# Side-chain changes in a minibinder against a Shouchella protein

Our target was a gamma-glutamylcyclotransferase family protein from Shouchella.

Target sequence: MQGRNKHRLFVYGTLRKGGTNDHYLQQSELVEDTCWIIGEMHNTPFGYPIVRFRGQEKIRGELYAVTSEELIRIDELEGYNPEGKSENEYERVECTVYTDESETNAYTYIAGIGFANINEPIVGGDWLGFLAGKKTER

The site was made mostly of loops, including the target's P45 and F46, its acidic E87 and E89, and the stretch from I113 to N117. A target helix added E76, L77 and E78.

We began with this 68-residue minibinder: QTREEIVIEVAIVMKKVLAGSPLTMTFDELVEKWKKESPEFKELYERHPPLIKKVFNRVLLKRGLPPQ

Predicted starting complex, target first:
Amino acid sequence: MQGRNKHRLFVYGTLRKGGTNDHYLQQSELVEDTCWIIGEMHNTPFGYPIVRFRGQEKIRGELYAVTSEELIRIDELEGYNPEGKSENEYERVECTVYTDESETNAYTYIAGIGFANINEPIVGGDWLGFLAGKKTER
Amino acid sequence: QTREEIVIEVAIVMKKVLAGSPLTMTFDELVEKWKKESPEFKELYERHPPLIKKVFNRVLLKRGLPPQ
Repeated sequence: MQGRNKHRLFVYGTLRKGGTNDHYLQQSELVEDTCWIIGEMHNTPFGYPIVRFRGQEKIRGELYAVTSEELIRIDELEGYNPEGKSENEYERVECTVYTDESETNAYTYIAGIGFANINEPIVGGDWLGFLAGKKTER
Repeated sequence: QTREEIVIEVAIVMKKVLAGSPLTMTFDELVEKWKKESPEFKELYERHPPLIKKVFNRVLLKRGLPPQ
């Protein structure tokens, strides 16, 4: 049983089930295993994606309920400091998360200013699908 | 130079040098390699060594690797 302060968190990249950092959410409640936000996903040369709030693509992800303690650890992973300015790698923001039947508000992490020159769209907005496709292409 | 401009500059330079570099090398080895290969990196590293290490360690962390 987690603490009383739960936050909804939408994840689309390495935090997704099967992603390299999914252990951060190992003890967290999975609220929706399939959901999306609206935006634009890009690949980076670093082995993980970014999202920007532009365009009209569905960004495939998962919705978790996390404790404040879990959120602090994930903020550290994502390079987000609430007192930070331009030095944050990602920004934690509120967004609308969709399923076929519902909408809800949640946090997610979008690209910080350091990614301003990244422009490699992932059409379809599915990071793990993109990685699976890369493994089969030679 | 503003904080925002510094962050963008570091990110651009790190993107370039990381794209061609194996993460099997240590940070110190990579810094020496990058200083020889990129005058742009050398100049930036002389101005902002802690920020460059911070960005490198963040990439390692997101890749599931221990920081250096």

It faced the site with helices 1 and 4. Each round altered the parent sequence, meaning the best design up to that point, and was compared with it. Every structure and binding outcome here was computed, and none was measured.

## Round 1: I8→R

We start in binder helix 1, where I8→R replaced an isoleucine resting against the target's I113. The modelled interface deteriorated. The binder could no longer be placed reliably, perhaps because a charged side chain suited that hydrophobic contact poorly.

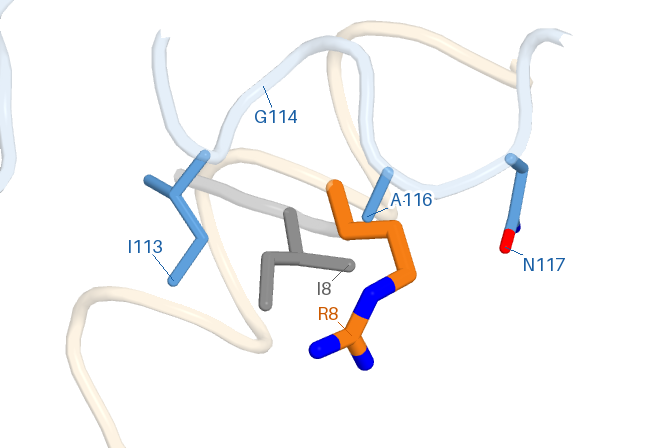
I8→R is shown with the old side chain in gray, the new one in orange, and target residues I113, G114, A116 and N117 in blue. These views use one predicted model apiece and draw its polar contacts as dashes; a bond that most other predictions lack is treated as absent in the text.

## Round 2: R3→K, L18→I and E32→K

Here R3→K, L18→I and E32→K came together. The binder's R3 had formed a salt bridge with target E87, its L18 had touched target F46, and its E32, in helix 2, had no steady target partner.

The predicted effect was neutral, so the parent sequence stayed. K3 only grazed target S86, I18 still met target F46, and K32 found no lasting contact.

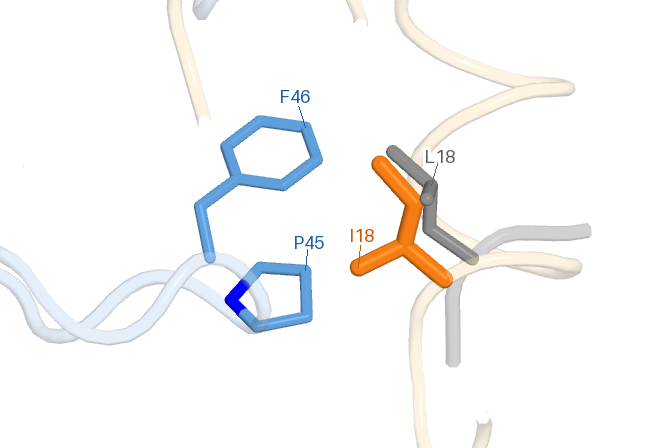
L18→I is shown beside target P45 and F46.

## Round 3: R58→V

Over in helix 4, R58→V replaced an arginine that hydrogen-bonded to the target's E76 backbone, lay against its G79 and formed a salt bridge with its E89. The modelled interface deteriorated sharply, and no dependable binding arrangement emerged. A short, uncharged valine presumably could not supply those polar interactions.

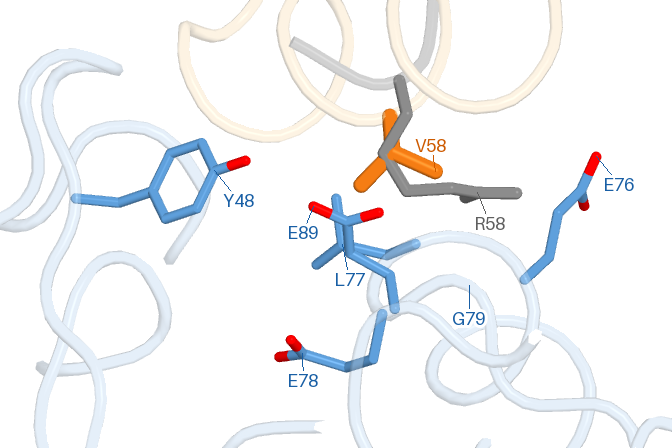
R58→V appears among target E76, L77, G79 and E89.

## Round 4: R3→G

R3→G removed the binder side chain that paired with target E87. The modelled interface held about level, and the change was not kept. G3 merely brushed target S86, and binder V7 lost its contact with target E87, suggesting that this salt bridge contributed little.

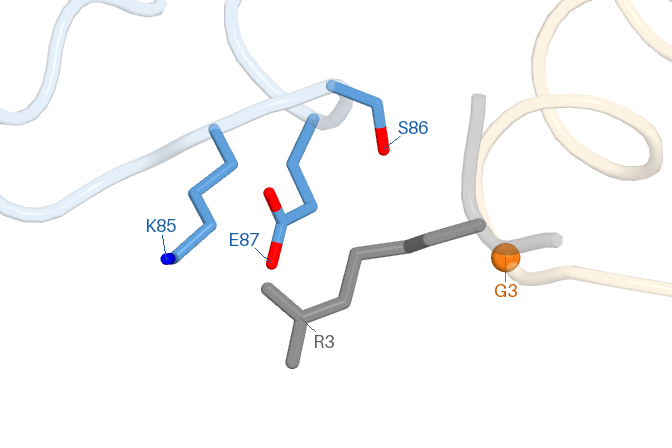
R3→G is drawn with target K85, S86 and E87.

## Round 5: V59→I

V59→I added a carbon to a helix 4 side chain lying against target F46. The predicted effect was neutral, leaving the parent sequence in place. Isoleucine kept the contact, while binder R58 lost touch with target G79. Either branched hydrophobic residue seemed adequate beside the ring.

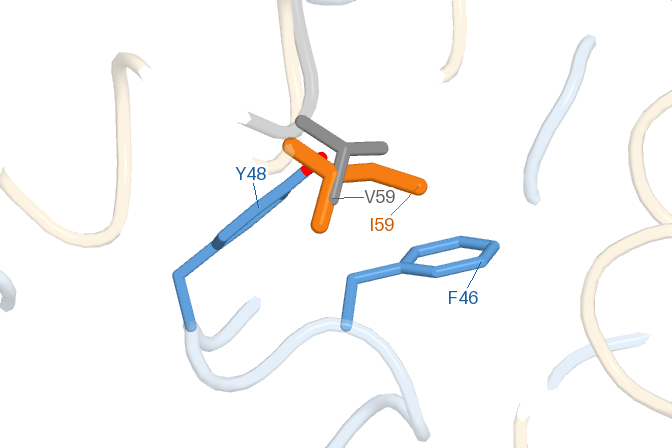
V59→I is shown near target F46 and Y48.

## Round 6: A11→L

Back in helix 1, A11→L enlarged an alanine that touched target G114. The modelled interface fared about the same, and alanine stayed. Leucine reached target F115 as well as G114, but that extra hydrophobic contact apparently offered little.

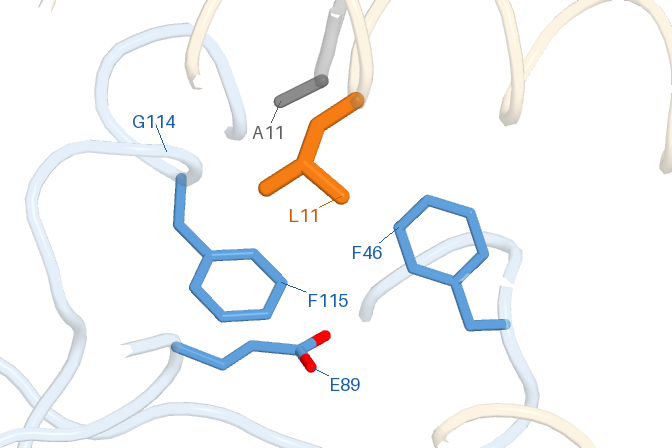
A11→L is surrounded by target F46, E89, G114 and F115.

## Round 7: A11→S

A11→S gave that same alanine, next to target G114, a hydroxyl group. Again the predicted effect was neutral and the parent sequence stood. Serine touched only G114, probably being too short to reach a polar partner.

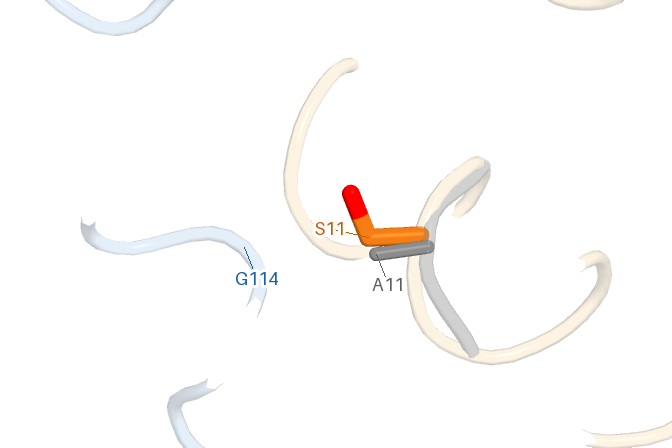
A11→S is drawn beside target G114.

## Round 8: I8→Y, K15→I and R58→E

This round combined I8→Y, K15→I and R58→E. Binder I8 had touched target I113; binder K15 had lain against target P45, F46 and I118; and binder R58 had engaged target E76, G79 and E89.

The predicted effect was strongly negative, with the binder's placement left uncertain. Glutamate facing an acidic patch was a plausible cause, consistent with R58→V, but we could not separate the three changes.

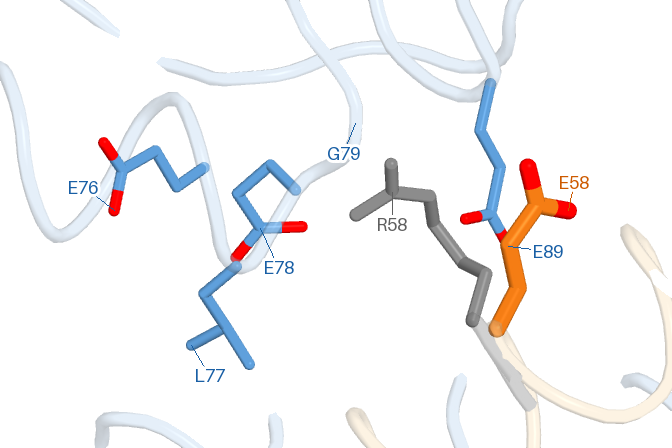
R58→E is shown with target E76, E78, G79 and E89.

## Round 9: K62→R

K62→R exchanged one positive residue for another in helix 4. The lysine had nestled against the target's Y48, L77 and Y90 and formed a salt bridge with its E78, while the lysine's backbone hydrogen-bonded to target N21.

The modelled interface deteriorated, and no trustworthy bound arrangement remained. Since the charge was preserved, arginine's broader tip may have fitted this space poorly.

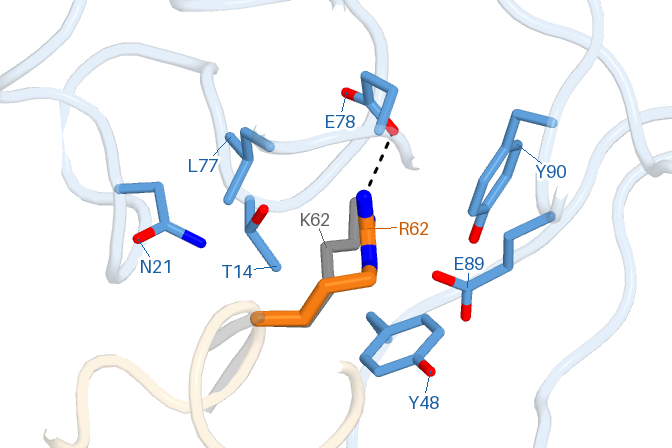
K62→R appears among target N21, Y48, L77, E78 and Y90.

## Round 10: R63→M

Next door, R63→M replaced a binder arginine that touched target F46 and G47 and hydrogen-bonded to the F46 backbone. This had a large negative predicted effect, and the binder found no convincing position. Methionine's side chain cannot donate a hydrogen bond, which may explain the loss.

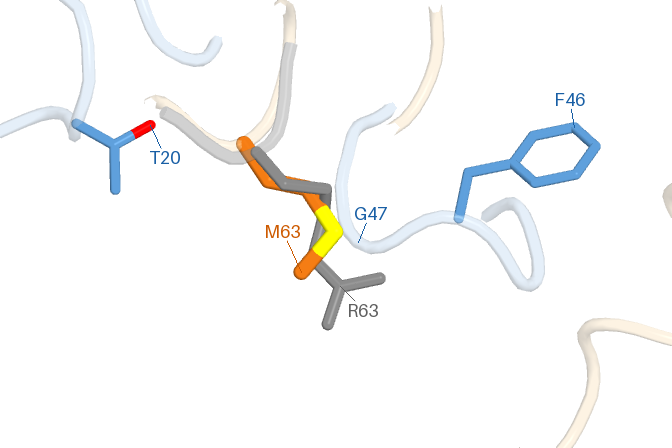
R63→M is drawn with target T20, F46 and G47.

## Round 11: L18→I

L18→I, now alone, reshaped the helix 1 leucine touching target F46. The predicted effect was neutral, and the parent sequence was retained. Isoleucine kept that contact, and binder R63 gained a hydrogen bond to the target's P45 backbone. The two isomers seemed interchangeable here.

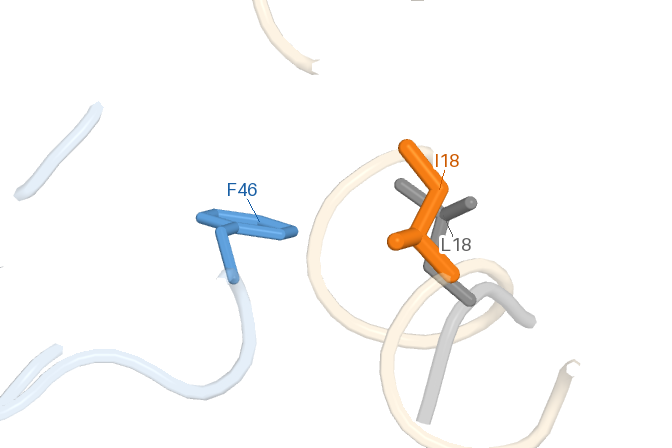
L18→I is shown next to target F46.

## Round 12: A11→Y

A11→Y put a tyrosine in place of the helix 1 alanine touching target G114. The modelled interface improved greatly, and this variant became the parent sequence.

Tyrosine lay against the target's F46, E89, G114 and F115 and hydrogen-bonded to E89. Elsewhere, binder K54 gained a salt bridge with target E87. Recall that leucine had offered bulk and serine a hydroxyl, neither to much effect. Tyrosine probably helped because its ring spanned separate target loops while carrying a hydroxyl far enough to meet the glutamate.

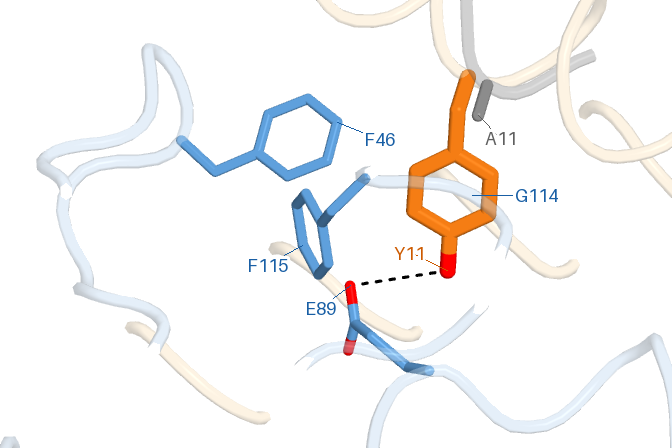
A11→Y appears with target F46, E89, G114 and F115.

## Round 13: R63→N

R63→N shortened the binder arginine that, in this parent sequence, hydrogen-bonded to the target's F46 backbone and touched its G47. With a neutral predicted effect, the change was not carried forward.

Asparagine preserved the hydrogen bond, although binder K15 lost contact with target F46 and binder K62 with target Y90. The contrast with methionine suggested that hydrogen bonding mattered more than charge, though the two were tried in different parent sequences.

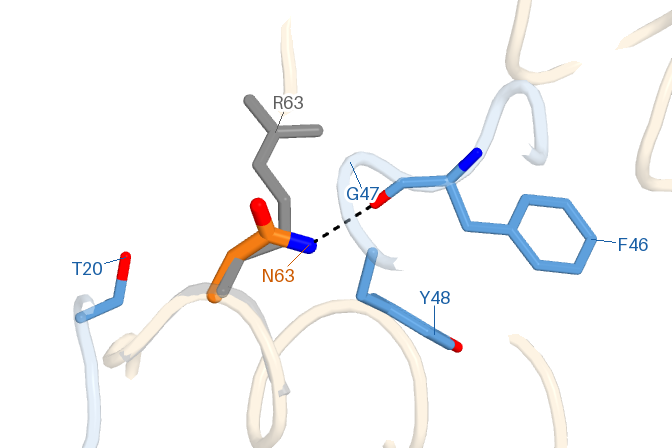
R63→N is shown near target T20, F46, G47 and Y48.

## Round 14: K15→G

K15→G stripped away a helix 1 side chain lying against target P45, F46 and I118. The predicted effect was positive, and glycine entered the parent sequence.

G15 only skimmed target P45 and F46, while binder E4 shifted from target S86 to I113. The contacts did not readily explain the gain. Removing a long, charged residue from hydrophobic surroundings may have let the helix settle differently.

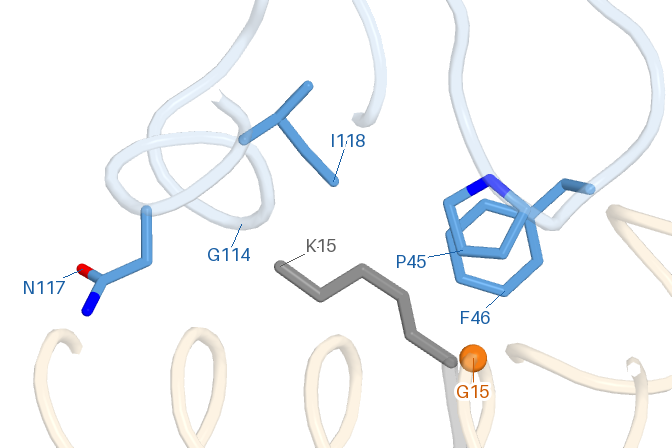
K15→G is drawn with target P45, F46 and I118.

## Round 15: I12→E

I12→E put an acid at a helix 1 position touching target N117. The modelled interface was about as good as before, so the parent sequence stayed. Glutamate kept the contact and added a hydrogen bond to N117, and binder M14 reached target F46. The cost of drawing glutamate away from water may have offset the new bond.

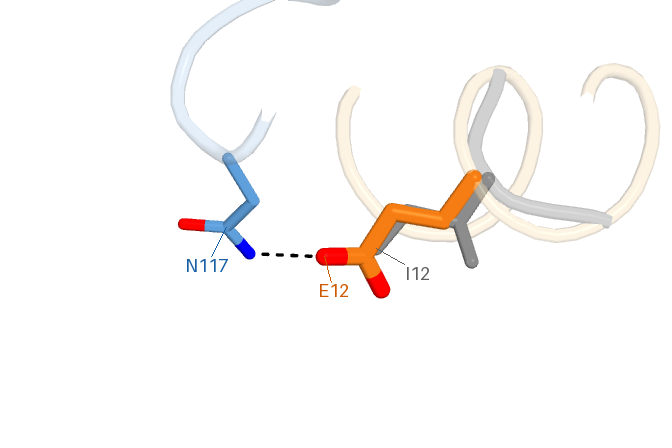
I12→E is shown beside target N117.

## Round 16: I12→E, L18→I and A19→P

Here we had I12→E, L18→I and A19→P together. Binder I12 had touched target N117 and binder L18 target F46, while A19, in the loop after binder helix 1, had no consistent target contact. The modelled interface improved, and all three changes were carried forward.

E12 hydrogen-bonded to target N117, I18 stayed against target F46, and P19 met target P45. Binder M14 again reached F46. Proline might have added packing or stiffened the loop, but it was never tried alone, so the credit belonged to the combination.

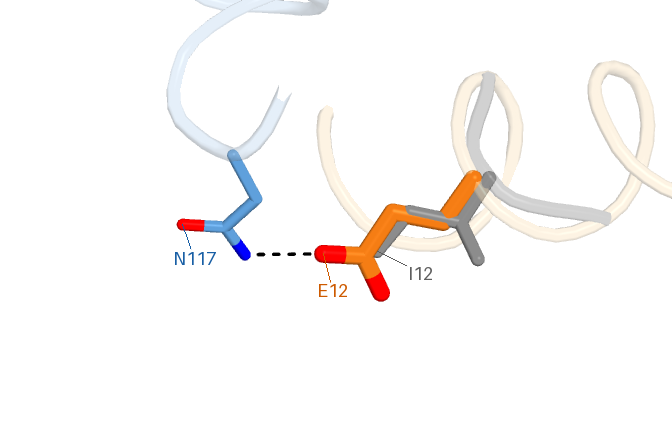
I12→E, one of this round's changes, is drawn with target N117.

## Round 17: E12→K

E12→K reversed the charge of the binder residue hydrogen-bonded to target N117. The predicted effect was neutral, and glutamate remained. Lysine lost the bond and scarcely reached N117, again suggesting that this interaction counted for little.

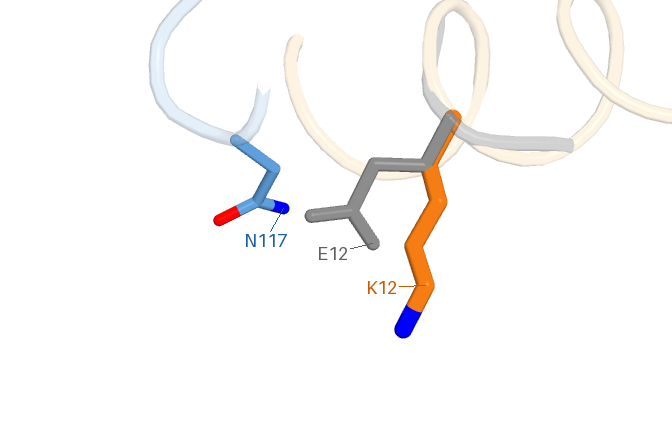
E12→K appears next to target N117.

## The resulting design and what the predictions favored

The best design overall carried A11→Y, I12→E, K15→G, L18→I and A19→P. Its interface was confidently modelled and greatly improved over the start.

Final sequence: QTREEIVIEVYEVMGKVIPGSPLTMTFDELVEKWKKESPEFKELYERHPPLIKKVFNRVLLKRGLPPQ

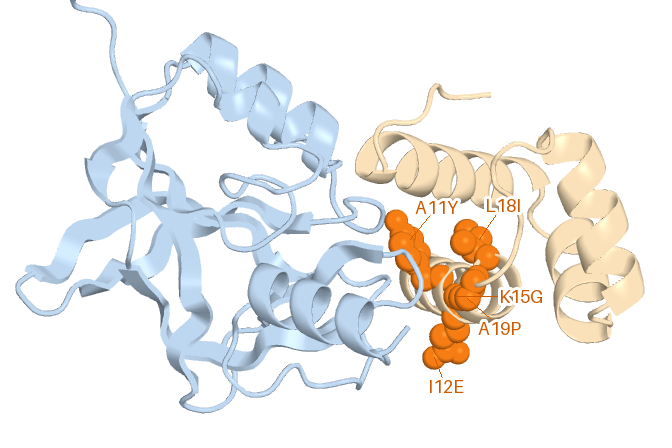
The whole final complex is shown with the target in pale blue, the binder in pale orange, and side chains that differ from the start as orange spheres.

So what did this target want? In binder helix 4, the predictions favored arginine at 58 against the acidic patch, lysine at 62 beside target E78, and probably a hydrogen-bond donor at 63 for the target's F46 backbone. In helix 1, they favored isoleucine at 8, a loop-spanning tyrosine at 11 and glycine over lysine at 15. Branched hydrophobic residues at binder positions 18 and 59 suited target F46, and proline at 19 was favored as part of a combination. Binder positions 3 and 12 tolerated quite different side chains.

The predictions argued against arginine at binder positions 8 and 62, methionine at 63, and a short hydrophobic residue, or probably an acidic one, at 58.